The target is a HEPN AbiU2-like domain-containing protein from Bacteroidota. Its binding site is a largely helical surface that mixes aromatic and aliphatic side chains with charged ones, and the binder is a 124-residue nanobody.

Target sequence: MNSFNNMNESMIFQIARFISIYDIYKNLICSNLGEKYTINKDFSKENMLILFLSSMYSLFDDQKNAQSIKKITFKNIENEKLRKEIIGNWSEIEESIKKIRHNIGFHTSKKVEGQKSATSEFNKIGQKPFELTIKLINLYFKYLKNKDNHI

Starting binder sequence: DVQLVESGGGLVQPGGSLRLSCAYSGSTFGIGRMDWYRQAPGKERELVAGILLRFLGLADSTNYADSVKGRFTISRDSAKNTVYLQMNSLKPEDTAVYYCNAQKAGLLGYTEYWGQGTQVTVSS

Here is the predicted structure of the unmutated complex.
Amino acid sequence: MNSFNNMNESMIFQIARFISIYDIYKNLICSNLGEKYTINKDFSKENMLILFLSSMYSLFDDQKNAQSIKKITFKNIENEKLRKEIIGNWSEIEESIKKIRHNIGFHTSKKVEGQKSATSEFNKIGQKPFELTIKLINLYFKYLKNKDNHI
Amino acid sequence: DVQLVESGGGLVQPGGSLRLSCAYSGSTFGIGRMDWYRQAPGKERELVAGILLRFLGLADSTNYADSVKGRFTISRDSAKNTVYLQMNSLKPEDTAVYYCNAQKAGLLGYTEYWGQGTQVTVSS
Repeated sequence: MNSFNNMNESMIFQIARFISIYDIYKNLICSNLGEKYTINKDFSKENMLILFLSSMYSLFDDQKNAQSIKKITFKNIENEKLRKEIIGNWSEIEESIKKIRHNIGFHTSKKVEGQKSATSEFNKIGQKPFELTIKLINLYFKYLKNKDNHI
Repeated sequence: DVQLVESGGGLVQPGGSLRLSCAYSGSTFGIGRMDWYRQAPGKERELVAGILLRFLGLADSTNYADSVKGRFTISRDSAKNTVYLQMNSLKPEDTAVYYCNAQKAGLLGYTEYWGQGTQVTVSS
């Protein structure tokens, strides 16, 4: 209940950082950077995917994140409703995200097997991680709009 | 799915200008890059200009084919879900069908979407 603006702003900052990471990941997937640079493009995509999934997980980790989405509530009814929806959607995918992150992090000798396992796990949850990302973006902008309208 | 609609093509004299538009609609979340391609009769489709779409007010990143650098400018209006190609100092060799392309990010790859194209003819 006693979430002051600074605590809500800290959590919103974490969401903004997550959105920035998703933006970079999205653009890496949609770019041809690998041809100019010697670094393996698939390896770079895997690293950014791990960062994207880790930053998503961190938003909900109420053991290590005092300003997690699970701990910081909103006074605004619409923002609080969206927060609860986001938590519910996360609970549906949390275990799958853990598995995907682990399997992509396999060492080189198991890389192909890890990627196949991660792809299979993503097929189980489909577009839910991206739908959750949309909701996080909506919460970010809705919070900013309601904050500006406060008298 | 993503839908792309090009407009703004036509007939123009050498040295003239045109602005092409590509409106994108549908399931547009995750589009990370949009490109203009062109294809002249009997030639392969070639990239003309590209734009990386950024969130949170970050400046978009653009790139151009050498043959159009300095004459063409790609830009976007995110409020209108539209990408533009401003073409100045047009030459007869710019005559082609111009196609809009969008790349929508998935997990480790992307899906491409194409418009139907718009004809640009540069002739006296």

Numbering is sequential along each chain and follows no antibody scheme. All structures and outcomes here are computed predictions, not assay measurements.

With G to D at position 32 and L to H at position 53 in place, the binder is predicted to fall far below the starting design, which remains the running best. Beforehand, G32 in CDR1 grazes target K26, N27 and C30, and L53 in CDR2 has a backbone hydrogen bond with K26. Afterward the binder cannot be placed reliably, and neither substitution can be blamed individually.

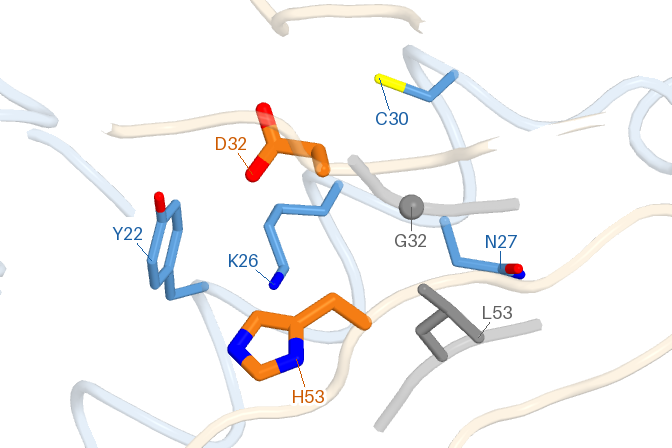
G to D at position 32 and L to H at position 53, with old side chains in gray, new ones in orange and target Y22, K26, N27 and C30 in blue. Here and below, any dashes link polar atoms that lie close in one sampled model; the description keeps to bonds found in a majority of the models.

The thing to know about A to R at position 105 is that it greatly weakens the predicted interaction. This CDR3 alanine rests against target K26 and I29, whereas arginine yields no dependable complex. A long, positive side chain may fit poorly so near a lysine.

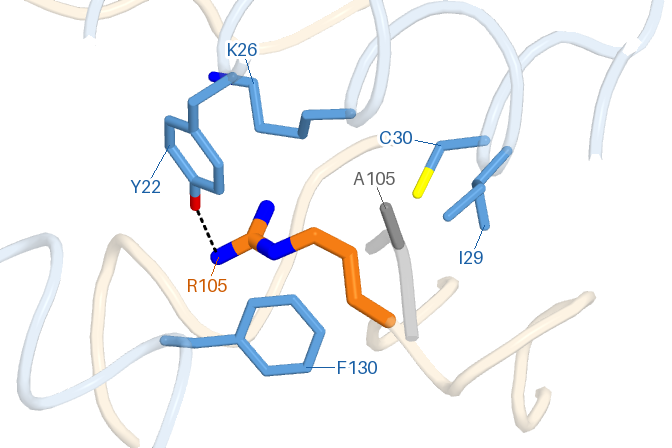
A to R at position 105, with target Y22, K26, I29, C30 and F130.

According to the structural model, L to Y at position 53 decreases binding. The backbone hydrogen bond with target K26 survives. Elsewhere, binder F29 leaves target I137 and binder A105 leaves K26, while binder F55 and L108 gain contacts, so no clear cause emerges.

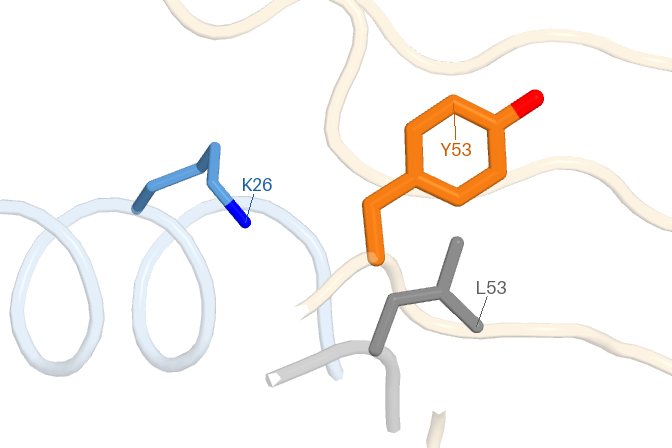
L to Y at position 53, with target K26.

Here the binder carries A to P at position 105 and roughly matches the running best in computed binding. Proline keeps alanine's contacts with target K26 and I29 and adds C30, although binder F29 loses target Y22 and T133. A compact, nonpolar residue seems acceptable here, but the running best keeps alanine.

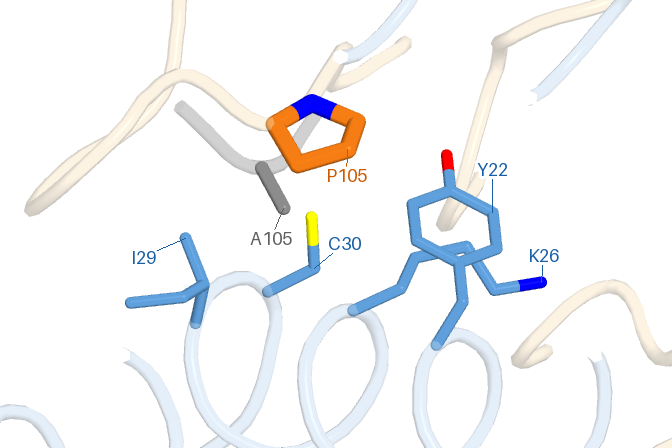
A to P at position 105, with target Y22, K26, I29 and C30.

The predicted binding outcome for L to I at position 56, relative to the running best, is a loss. Leucine lies against target I19 and Y140, while isoleucine holds no lasting contact. Since the two are the same size, branching closer to the backbone probably spoils the fit.

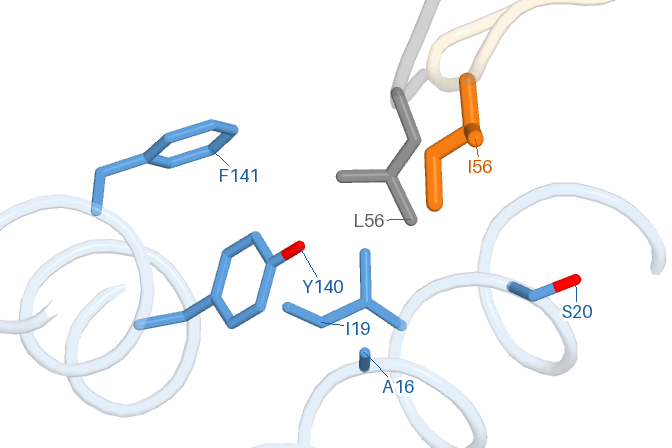
L to I at position 56, with target A16, I19, S20, Y140 and F141.

With R to I at position 54, the modelled binder underperforms the running best. Arginine forms a salt bridge with target D23. Isoleucine still touches that aspartate but cannot pair with its charge, which likely costs more than new packing elsewhere returns.

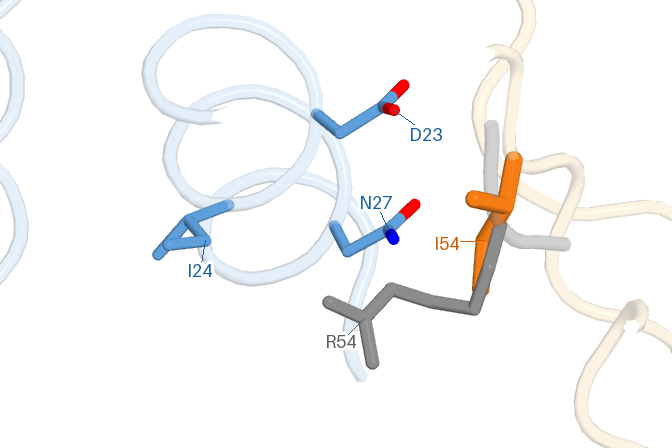
R to I at position 54, with target D23, I24 and N27.

The main point about K to V at position 104 is that it leaves the predicted interaction about the same. Both residues only brush target C30, so this side chain probably contributes little. Lysine stays.

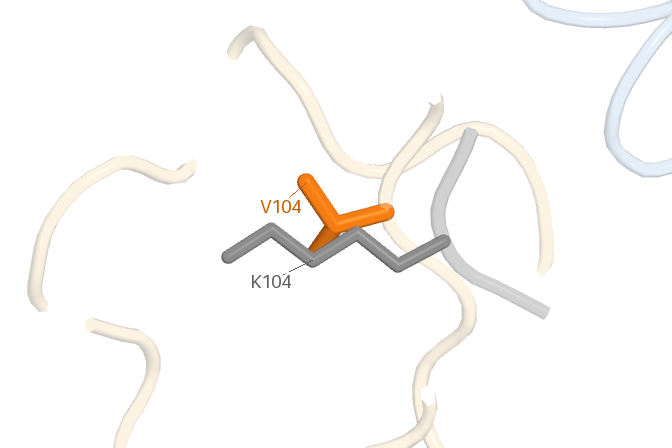
K to V at position 104, with no target residue near enough to draw.

In the structural model, G to R at position 30 leaves binding essentially unaffected. Glycine skims target Y22 and K26, and arginine reaches Q127 and F130. The added contact brings no evident benefit, and the substitution is not kept.

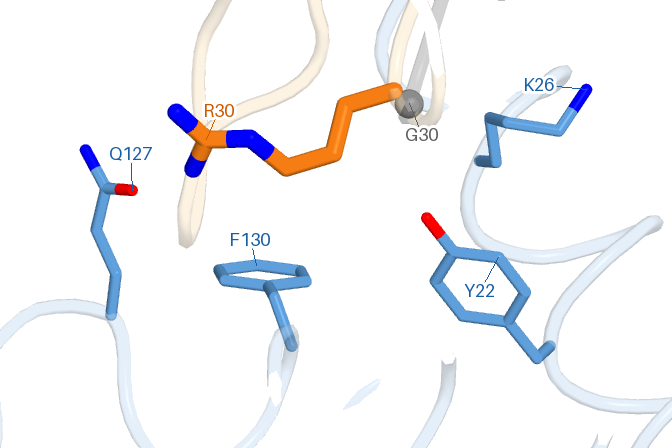
G to R at position 30, with target Y22, K26, Q127 and F130.

This design carries L to F at position 107 and outperforms the running best in predicted binding. Both side chains sit against target L49 and F122, but the larger ring may fill that hydrophobic patch better. The backbone hydrogen bond to target Y25 passes from position 107 to binder L108, and binder F29 and F55 gain target F130 and I137, respectively. F107 is carried forward.

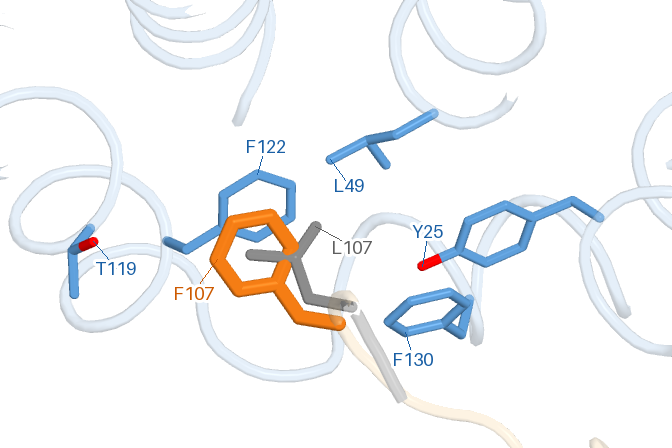
L to F at position 107, with target Y25, L49, T119, F122 and F130.

Against the updated running best, the computed binding outcome for F to Y at position 29 is a gain. Phenylalanine contacts target Y22, F130, T133, I134 and I137. Tyrosine retains only the isoleucines and adds F141, suggesting that the ring's placement matters more than the breadth of its contacts. Y29 joins the running best.

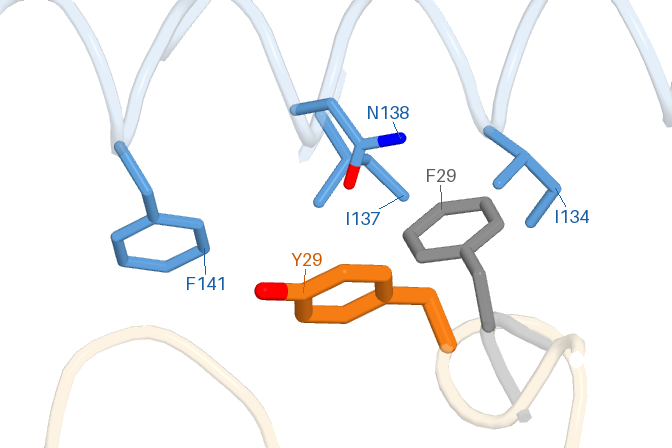
F to Y at position 29, with the old binder laid onto the new pose beside target I134, I137, N138 and F141.

With L to F at position 53 and F to Y at position 107 in place, the binder is expected to bind about as well as the running best. Position 53 keeps its backbone bond to target K26. Y107 preserves the phenylalanine's packing, which now covers target L49, F122, P129 and F130, and adds a hydrogen bond to the backbone of G126. Neither substitution is adopted.

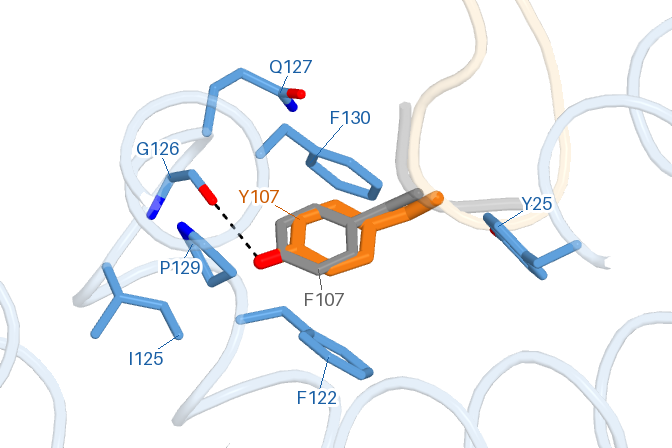
F to Y at position 107, with target residues including F122, G126, P129 and F130.

What matters about F to I at position 55 together with A to P at position 105 is that the pair strengthens the predicted interaction. I55 keeps phenylalanine's packing against target I19, Y22, D23, K26 and I137 and adds F141, but loses the backbone bond to D23. P105 stays on target K26 and trades I29 for C30. Binder Y29 gains a backbone hydrogen bond with target Y22, and binder S27 takes over its contact with I134. Proline alone is neutral on the starting design, which hints at a role for isoleucine, but neither is isolated in this background. Both are carried forward.

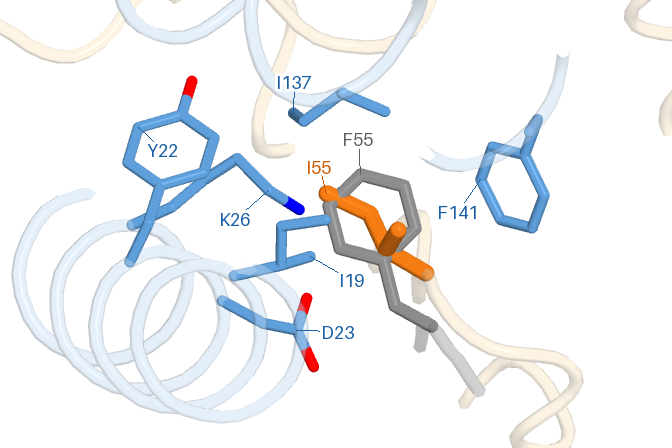
F to I at position 55, with target I19, Y22, D23, K26, I137 and F141.

According to the model, Y to I at position 29 with L to F at position 53 decreases binding. Tyrosine's bond to target Y22 and its packing against I137 and F141 disappear, and isoleucine finds no stable replacement. F53 retains the backbone bond to target K26. The contacts make position 29 the likelier cause, though the two substitutions are not separated.

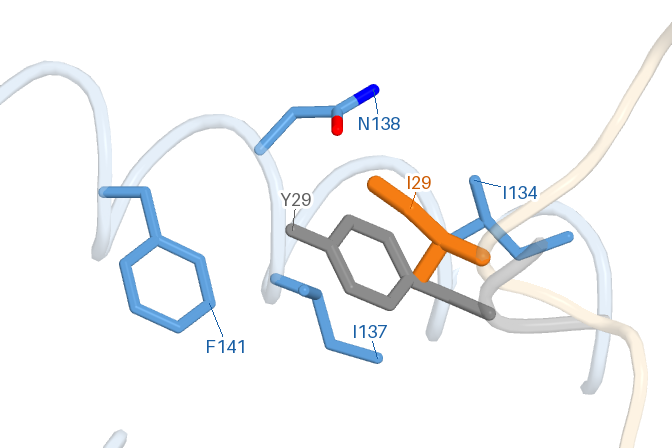
Y to I at position 29, with target I134, I137, N138 and F141.

Here the running best receives F to Y at position 107 alone, and predicted binding stays about level. Tyrosine again keeps the ring's packing and bonds to the backbone of target G126. That bond may only repay the cost of removing water from the hydroxyl. Phenylalanine stays.

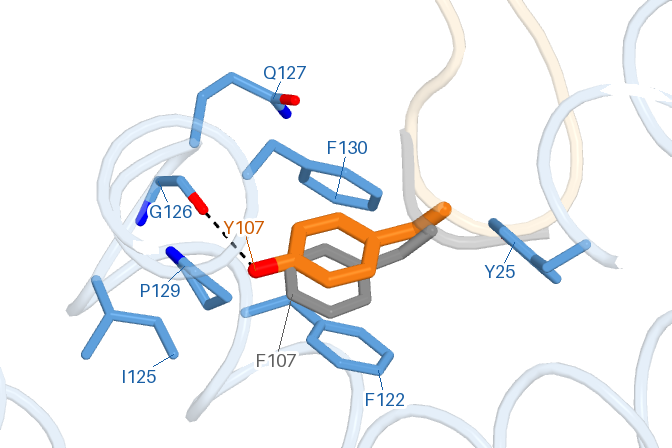
F to Y at position 107, with target residues including Y25, F122, G126 and F130.

For G to S at position 106, the computed comparison with the running best is a wash. Serine preserves the backbone hydrogen bond to target Y25 and adds a hydrogen bond to Q127. There seems to be room for a small side chain but no reward, and glycine is retained.

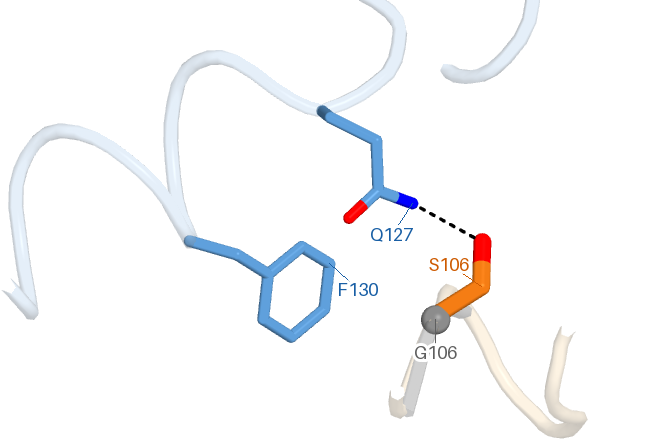
G to S at position 106, with target Q127 and F130.

With R to T at position 33 and L to E at position 53 in place, the binder is predicted to trail the running best by a wide margin. T33 keeps arginine's contact with target C30 and adds a bond to its backbone, while E53 keeps the backbone bond to target K26. Binder Y29, however, loses target Y22 and F141 and replaces binder S27 on I134. This rearrangement or the more negative charge could be responsible, and neither substitution is tested alone.

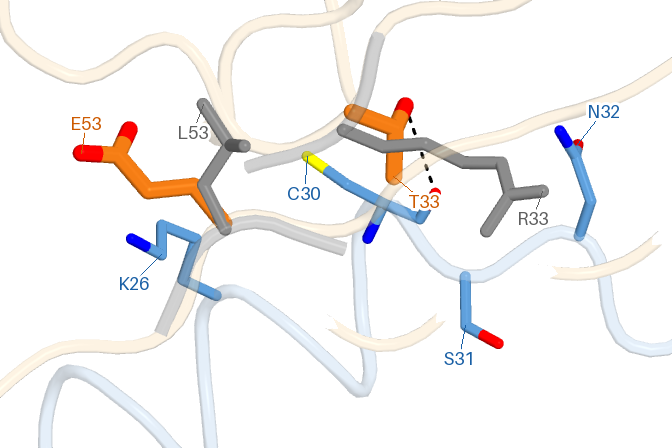
R to T at position 33 and L to E at position 53, with target K26, C30, S31 and N32.

The best design overall combines F to Y at position 29, F to I at position 55, A to P at position 105 and L to F at position 107. It is predicted to bind far better than the start, with a confidently modelled interface.

Final binder sequence: DVQLVESGGGLVQPGGSLRLSCAYSGSTYGIGRMDWYRQAPGKERELVAGILLRILGLADSTNYADSVKGRFTISRDSAKNTVYLQMNSLKPEDTAVYYCNAQKPGFLGYTEYWGQGTQVTVSS

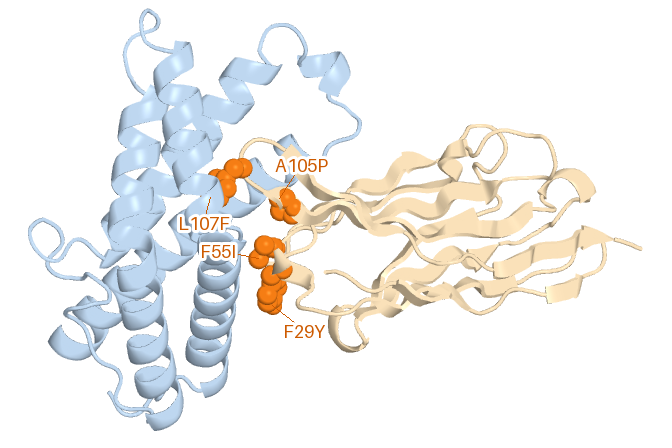
The final complex, with the target in pale blue, the binder in pale orange and side chains that differ from the start as orange spheres.

Against this target, the predictions favor well-fitted hydrophobic contacts from all three binder loops. They prefer tyrosine at position 29 against target I137 and F141, and phenylalanine or tyrosine at 107 against target L49, F122, P129 and F130. Isoleucine at 55 and compact proline at 105 are favored as a pair. Arginine at 54 supplies the charge partner for target D23, leucine at 56 reaches target I19 and Y140, and positions 106 and 108 hold target Y25 through backbone hydrogen bonds.

The predictions disfavor arginine at binder position 105, tyrosine at 53 and isoleucine at 54 or 56, along with the pairs D32 with H53, I29 with F53, and T33 with E53. Extra contacts from position 30 and extra hydrogen bonds from 106 or 107 are tolerated but bring no predicted gain.